# Design review: a nanobody against a Bathyarchaeota LexA-type domain protein

The target was a LexA repressor DNA-binding domain-containing protein from Candidatus Bathyarchaeota, and the sequence used may be one domain of it. The site spanned strands, loops and helical segments, and the binder was a 119-residue nanobody (VHH).

Target sequence: MSRKSKRESQKMLKAVVVLLRNTTWKCGKVERLIVEYLQNRIKKYGTPHSPVKEIAQHFNLNGRQRSELFDALKRLERRHIVEIRGI

Starting nanobody: QVQLVESGGGMVQPGGSLRLSCAASGFTFSDSYFSWVRRAPGKGPEWVSYIGPDNSFRLYADSVKGRFTISRDNAKNTLYLQMNSLKPEDTALYYCARHELTPDLKQYWGQGTQVTVSS

Predicted structure:
């Protein structure tokens, strides 16, 4: 694990993710879980956003699993399915 | 210091239209996400609509889709809700809410504007 990767992971935990497109088309498993999590927040609270830390807590993720979450978030951002604020 | 002031409410007949405004100050408007939320008599808050920092990203509750339109004018620091084809079940106190997208997810609310739809 690089020092740059650890620093980026801590910044990501302080970020907020916003769902921009209501789709799971061509999403991998972790990407789909993120989108479905945010879709459920819309249904429950009317807001398409969540602290990344709360997503990690919801799925009880450890350090390695958090890295998979963060990589999935970046892939979703490159496809403009989500926006990541605060990094 | 954050202030949100809703206006434009009133009494209308079923099928009528109203345009709500929310004047904002004390923060950077163009960077903010907003919602309209309503509270009917004897009920808890019900979200109505959500808008991102510009007019291109908008969400609506199923009960208002096709009838209501959320919009914003960043030059005037003002949020709008155009309400068409109003029904008696739309009767409520309508609030605009600002979402602070930090890890705390703090929200700021106005005092609300009353909309009453009755014959």

Residues are numbered sequentially along each chain, without an antibody numbering scheme. All structures and binding outcomes described here were computed by prediction, and none was measured.

At the start, all three of the nanobody's binding loops (CDRs) reached the target. In CDR1, Asp31 formed a salt bridge with target Arg85, while Tyr33 lay against target Val18 and hydrogen-bonded to Glu83 and Arg85. Framework Trp47 and CDR2 residues Tyr50 and Leu59 covered the target's stretch from Ile42 to His49, and binder Phe57 met target Leu19, Leu20 and Pro48. In CDR3, His99, Leu101, Pro103 and Leu105 spread over target Lys14, Val16, His49 and Pro51.

## 1. Candidate Y50Q

Y50Q was predicted to be harmless, ranking about level with the starting design, which remained the current lead. Binder Tyr50 had rested on target Thr47, Pro48 and His49, with a hydrogen bond to His49. Glutamine kept that bond and the Pro48 contact and added a hydrogen bond to the target's Leu19 backbone, while neighbouring binder residues exchanged some partners. The new polar contact may have offset the lost ring packing.

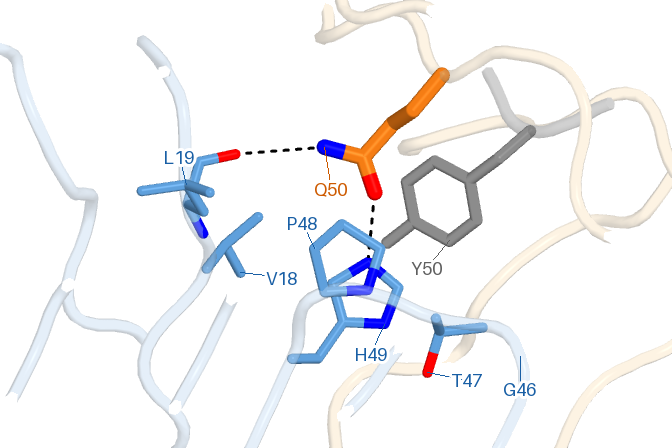
Y50Q, with the old side chain in gray, the new one in orange, and target residues including Leu19, Pro48 and His49 in blue. The close-ups each come from a single predicted structure, whose polar contacts are dashed; the discussion ignores those that don't recur across predictions.

## 2. Candidate D31E/L101V

D31E/L101V ranked better and became the current lead. Binder Asp31 had held target Arg85 through a salt bridge and a backbone hydrogen bond, whereas Glu31 made no lasting contact. In CDR3, Val101 kept leucine's contact with target Val16 but traded His49 for Arg85. Binder Tyr33 picked up target His49, and binder His99 moved from there to Thr47. The shorter valine may have let the loops settle more comfortably, but neither change was tested alone.

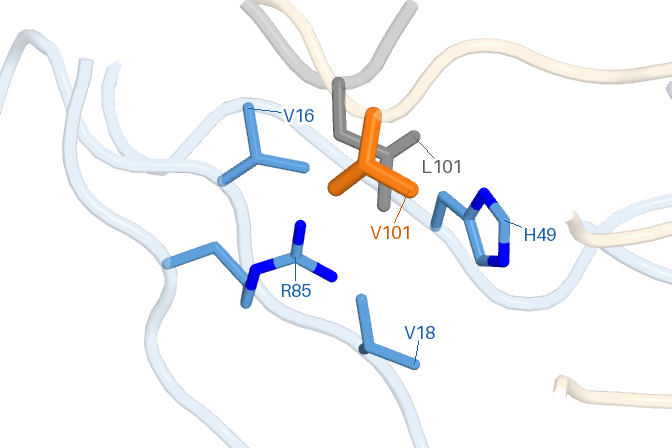
L101V beside target Val16, Val18, His49 and Arg85.

## 3. Candidate Y33Q/F57S

The calculation strongly disfavored Y33Q/F57S. In the current lead, Tyr33 lay against target Val18 and His49 and hydrogen-bonded to Arg85, while binder Phe57 covered target Leu19, Leu20 and Arg21. With both rings replaced by smaller polar groups, the nanobody could not be placed reliably. Lost packing surface was a likely cause, though the share of each change was unknown.

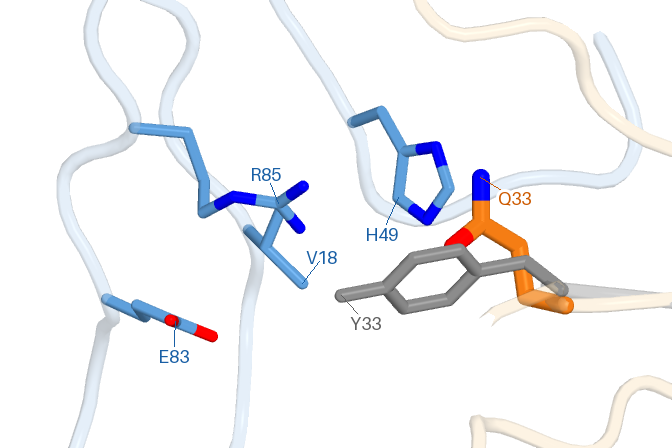
Y33Q laid onto the earlier design's pose, near target Val18, His49, Glu83 and Arg85.

## 4. Candidate Y50F/F57Y

Y50F/F57Y ranked far worse than the current lead and gave no dependable model of the complex. The first change removed the hydroxyl that presumably made Tyr50's hydrogen bond to target His49. The second added a hydroxyl to the ring facing target Leu19, Leu20 and Arg21. A lost bond, a poorly accommodated polar group, or both could have been responsible.

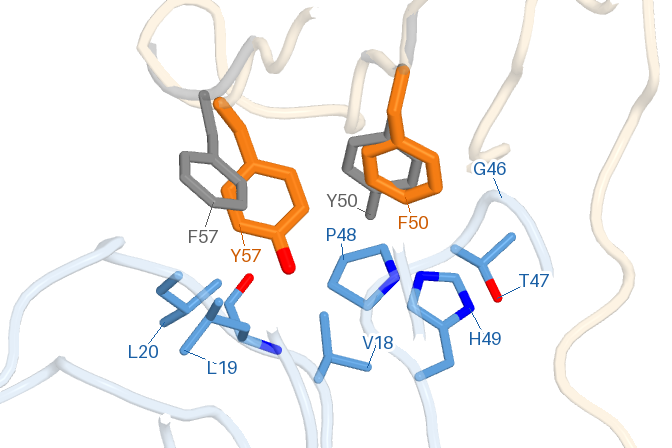
Y50F/F57Y overlaid on the earlier design's pose, with target Leu19, Leu20, Pro48 and His49.

## 5. Candidate F57D

F57D was predicted to be very harmful. It replaced the binder ring lying across target Leu19, Leu20 and Arg21 with a short, charged side chain, and no clear binding mode emerged. Stripping water from a carboxylate beside leucines is costly, and the nearby arginine apparently did not compensate.

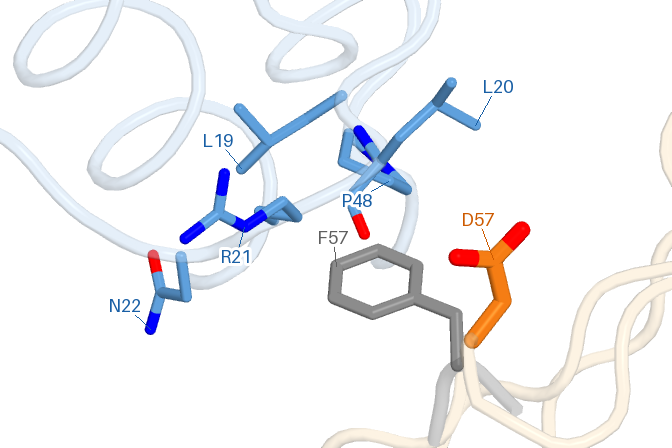
F57D set on the earlier design's pose, beside target Leu19, Leu20, Arg21 and Asn22.

## 6. Candidate P103T

With P103T, the design ranked far worse. Binder Pro103 contacted target Val16 in the current lead, but the variant's position on the target was uncertain. Proline restricts the backbone, so threonine may have loosened a CDR3 shape that suited this surface.

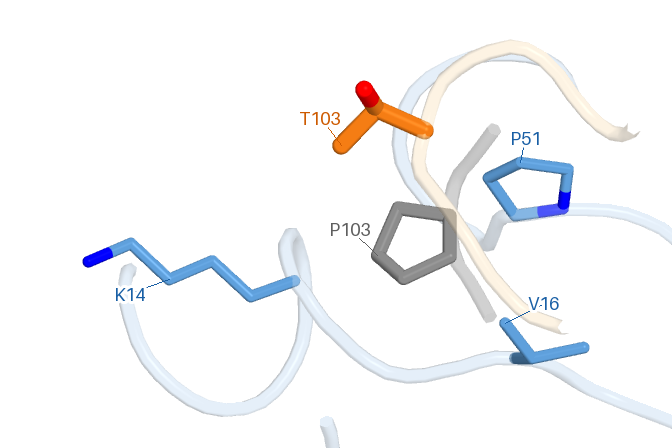
P103T near target Lys14, Val16 and Pro51.

## 7. Candidate S35R/F57Y

S35R/F57Y was heavily disfavored, with no trustworthy placement. Binder Ser35 had only grazed target Gly46, and a long, charged arginine may not have fitted there. Tyrosine at binder position 57 again brought a hydroxyl toward target Leu19, Leu20 and Arg21. Both candidates containing F57Y fared badly, which cast suspicion on it without isolating its effect.

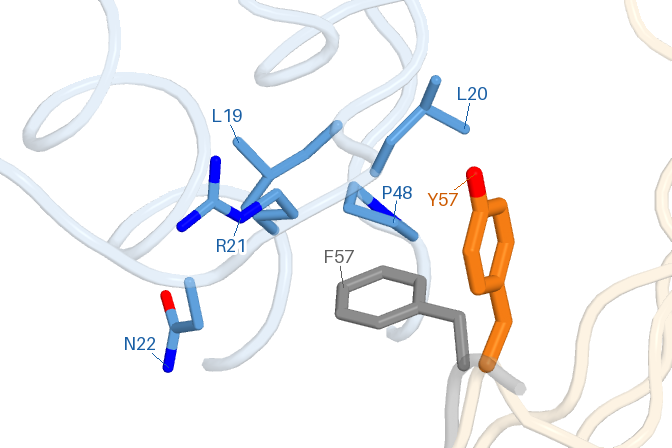
F57Y superposed on the earlier design's pose, with target Leu19, Leu20, Arg21 and Pro48.

## 8. Candidate H99V

H99V ranked far below the current lead. Binder His99 had leaned on Thr47 in a target loop, and the valine variant yielded no reliable complex. A short, branched hydrocarbon may have lacked the reach or polarity that suited histidine to this spot.

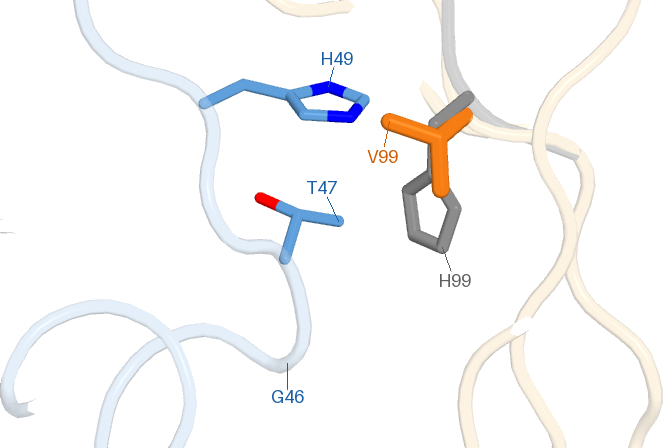
H99V laid onto the earlier design's pose, next to target Gly46, Thr47 and His49.

## 9. Candidate F57M

The calculation strongly favored F57M, which joined D31E/L101V in the current lead. Met57 kept phenylalanine's contacts with target Leu19, Leu20 and Arg21 and also reached Asn22 and Pro48. Binder Trp47 regained the contact with target Tyr45 seen at the start. Methionine is nonpolar but flexible, so it probably followed the surface between the two target loops more closely than a rigid ring could.

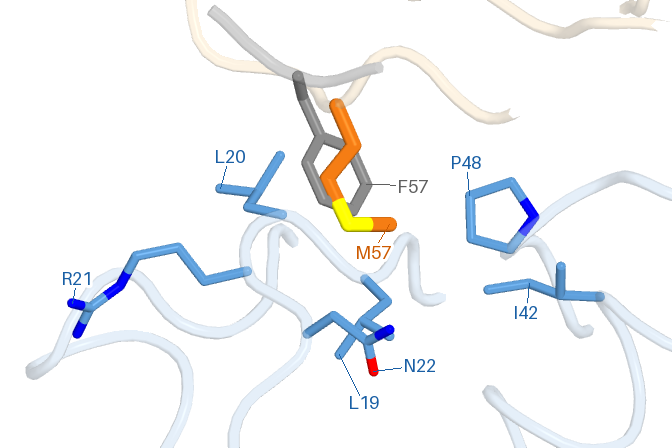
F57M among target Leu19, Leu20, Arg21, Asn22 and Pro48.

## 10. Candidate V101W

V101W ranked far worse than the new lead. Binder Val101 had sat against target Val16 and Arg85, and with tryptophan the prediction did not settle on a convincing arrangement. The indole was probably too bulky for a space that suited valine.

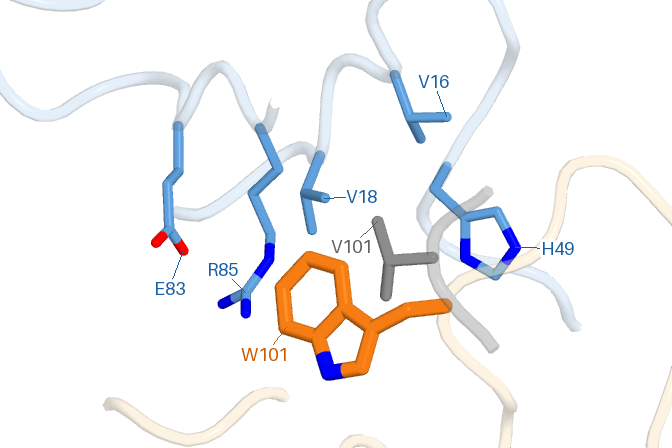
V101W beside target Val16, Val18, His49 and Arg85.

## 11. Candidate P103Y

P103Y was predicted to do substantial harm. Where proline had touched target Val16, Tyr103 reached Lys14, Pro51 and Lys53. Contacts also appeared with target Val18 and Ile42, but binder Trp47 lost target Tyr45, and binder Met57 and Leu59 both lost target Pro48. The large ring seemingly gained its new partners by shifting the nanobody away from more useful packing.

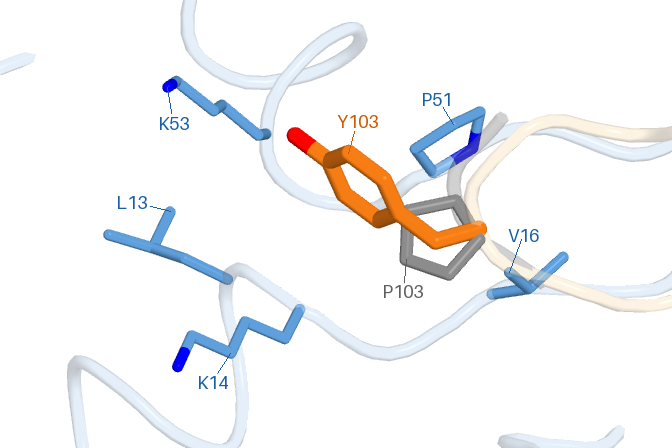
P103Y with target Lys14, Val16, Pro51 and Lys53.

## 12. Candidate Y33N/P103G

The pair Y33N/P103G ranked much worse and left the binding geometry unresolved. Binder Tyr33 had contacted target His49 and hydrogen-bonded to Arg85, a span that asparagine was probably too short to cover. Glycine removed both the proline ring that met target Val16 and its restraint on CDR3. The two effects could not be separated.

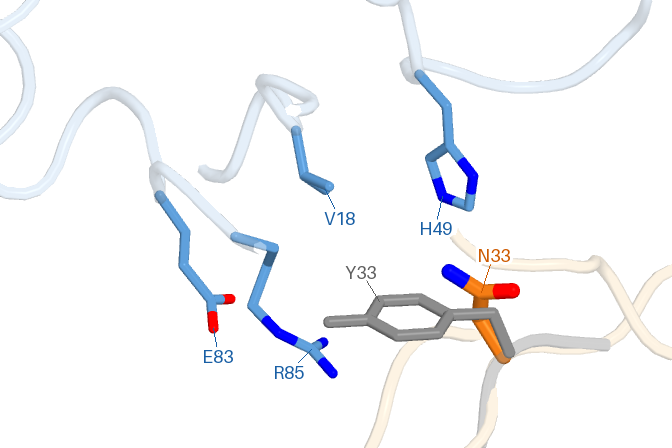
Y33N overlaid on the earlier design's pose, near target Val18, His49 and Arg85.

## 13. Candidate L105H

L105H was strongly disfavored by the calculation. His105 retained leucine's contact with target Pro51, added Tyr45, and hydrogen-bonded to Arg41 and Glu54. However, binder Trp47, Tyr50 and Met57 lost their packing against target Tyr45, His49 and Pro48, respectively. Hydrogen bonds to charged surface residues compete with water, and these may have been worth less than the packing given up.

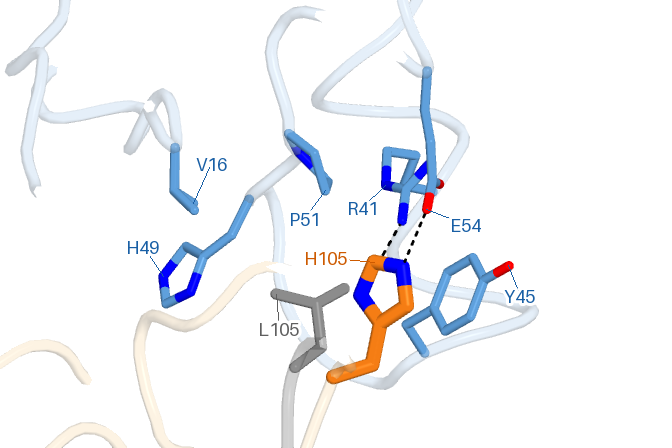
L105H among target Arg41, Tyr45, Pro51 and Glu54.

## 14. Candidate Y50V

Y50V ranked far worse, and the nanobody had no well-defined position. Binder Tyr50 had covered target Thr47, Pro48 and His49, and valine offered less surface and no side-chain hydrogen bond to His49. Since glutamine had kept that bond and been tolerated in the starting design, reach and a polar tip may have mattered more than aromaticity.

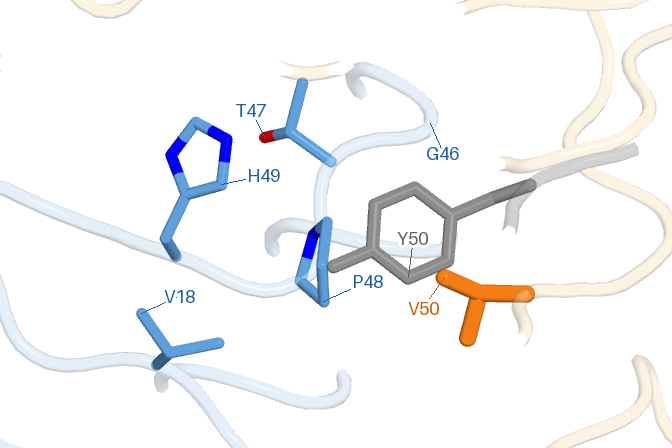
Y50V next to target Thr47, Pro48 and His49.

## 15. Candidate L105P

The prediction for L105P was a large step down. Binder Leu105 had rested against target Pro51, and the variant produced no credible complex. Proline shortens the nonpolar reach and removes a backbone hydrogen-bond donor, so it may have both lost that contact and distorted CDR3.

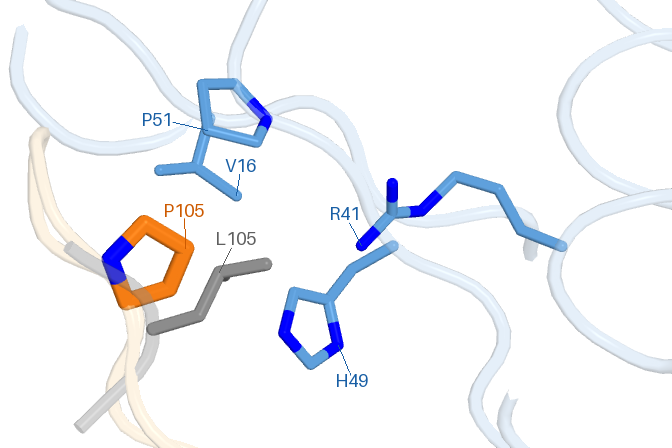
L105P near target Val16, Arg41, His49 and Pro51.

## 16. Candidate T102M

T102M was predicted to be very harmful, with no reliable placement on the target. Binder Thr102 had only brushed target Val16, so the contacts did not explain the size of the effect. Threonine may have supported the shape of the loop itself.

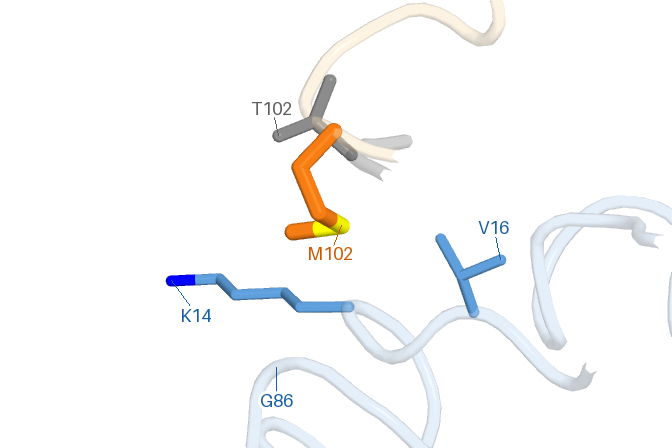
T102M with target Lys14, Val16 and Gly86.

## 17. Candidate H99Y

Against the current lead, H99Y ranked far worse. Tyr99 kept histidine's contact with target Thr47 and added Gly46, whose backbone also gained a hydrogen bond from binder Ser35. Meanwhile, binder Trp47, Tyr50 and Leu59 stopped packing against target Tyr45, His49 and Pro48, respectively. With valine also disfavored, histidine's intermediate size and polarity appeared to suit this position.

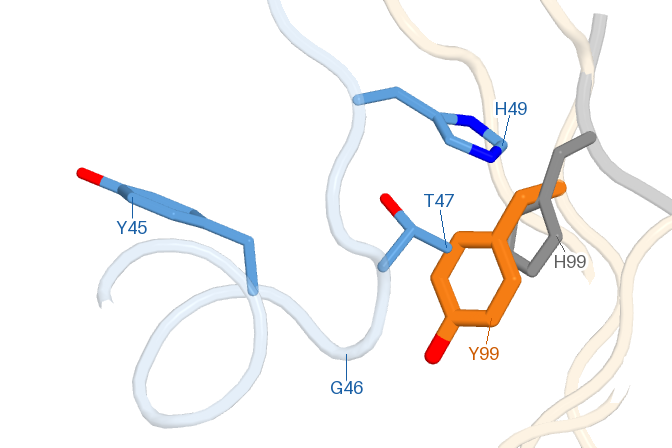
H99Y beside target Tyr45, Gly46, Thr47 and His49.

## 18. Candidate V101T

The calculation heavily disfavored V101T. Threonine, which resembles valine in shape, stayed against target Arg85 and hydrogen-bonded to it, but lost Val16. Binder Tyr33 lost its own bond to that arginine, and binder Trp47 and Met57 parted from target Tyr45 and Pro48. The new hydroxyl may have competed with Tyr33 while weakening a nonpolar contact.

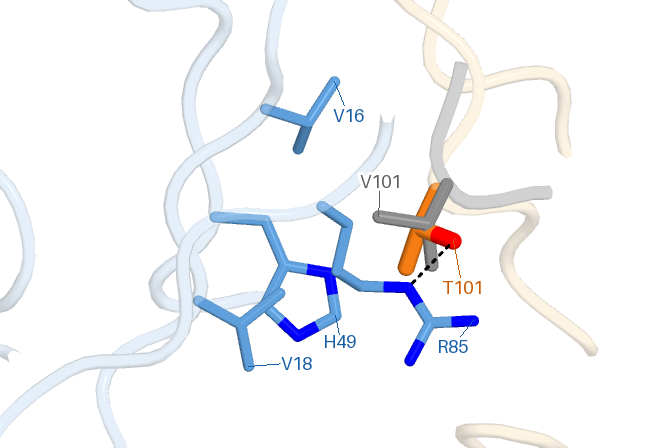
V101T near target Val16, Val18, His49 and Arg85.

## 19. Candidate P103V

P103V ranked far worse than the current lead. Valine preserved the contact with target Val16, yet binder Trp47 lost target Tyr45, and binder Met57 and Leu59 lost target Pro48. New contacts with target Asn22 and the Tyr45 backbone apparently did not compensate. Together with the other changes at this position, this suggested that proline mattered for the backbone shape it imposed.

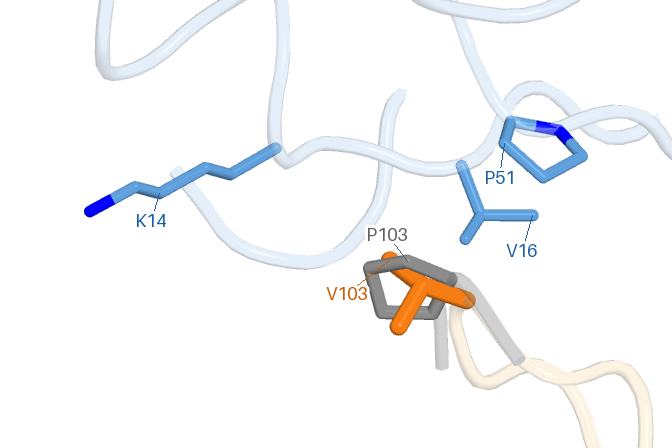
P103V beside target Lys14, Val16 and Pro51.

## The final design and what the target favors

The best design was candidate 9, carrying D31E/F57M/L101V. It ranked far better than the start, and its interface was predicted with confidence.

Final nanobody: QVQLVESGGGMVQPGGSLRLSCAASGFTFSESYFSWVRRAPGKGPEWVSYIGPDNSMRLYADSVKGRFTISRDNAKNTLYLQMNSLKPEDTALYYCARHEVTPDLKQYWGQGTQVTVSS

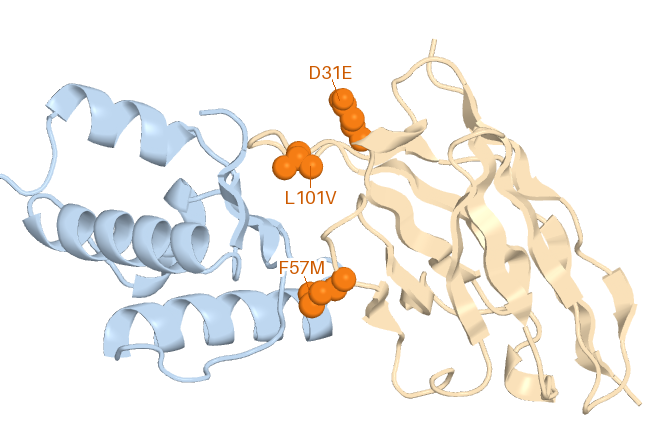
The whole final complex, with the target in pale blue, the binder in pale orange and the D31E/F57M/L101V side chains as orange spheres.

The predictions favor a binder that grips the target from Ile42 to His49 using Trp47, Tyr50, Leu59 and His99. Binder position 50 appears to need a side chain able to hydrogen-bond to target His49, and position 99 did better with histidine than with valine or tyrosine. The clearest single gain came at binder position 57, where flexible, nonpolar methionine linked the target's Leu19 to Asn22 segment with Pro48.

Along the target's strands, the predictions favor binder Tyr33 bonded to target Arg85, a compact nonpolar residue at binder position 101, binder Pro103 against target Val16, and binder Leu105 against target Pro51. Binder Glu31 was carried along without evidence of a benefit of its own.

The predictions argue against aspartate at binder position 57, bulk or polarity at 101, and changes likely to reshape CDR3 at 102, 103 or 105. New contacts alone were a poor guide: every disfavored candidate that could still be placed gained some, yet each lost the packing of binder Trp47 on target Tyr45 and part of the packing on target Pro48. The predictions favor keeping both intact.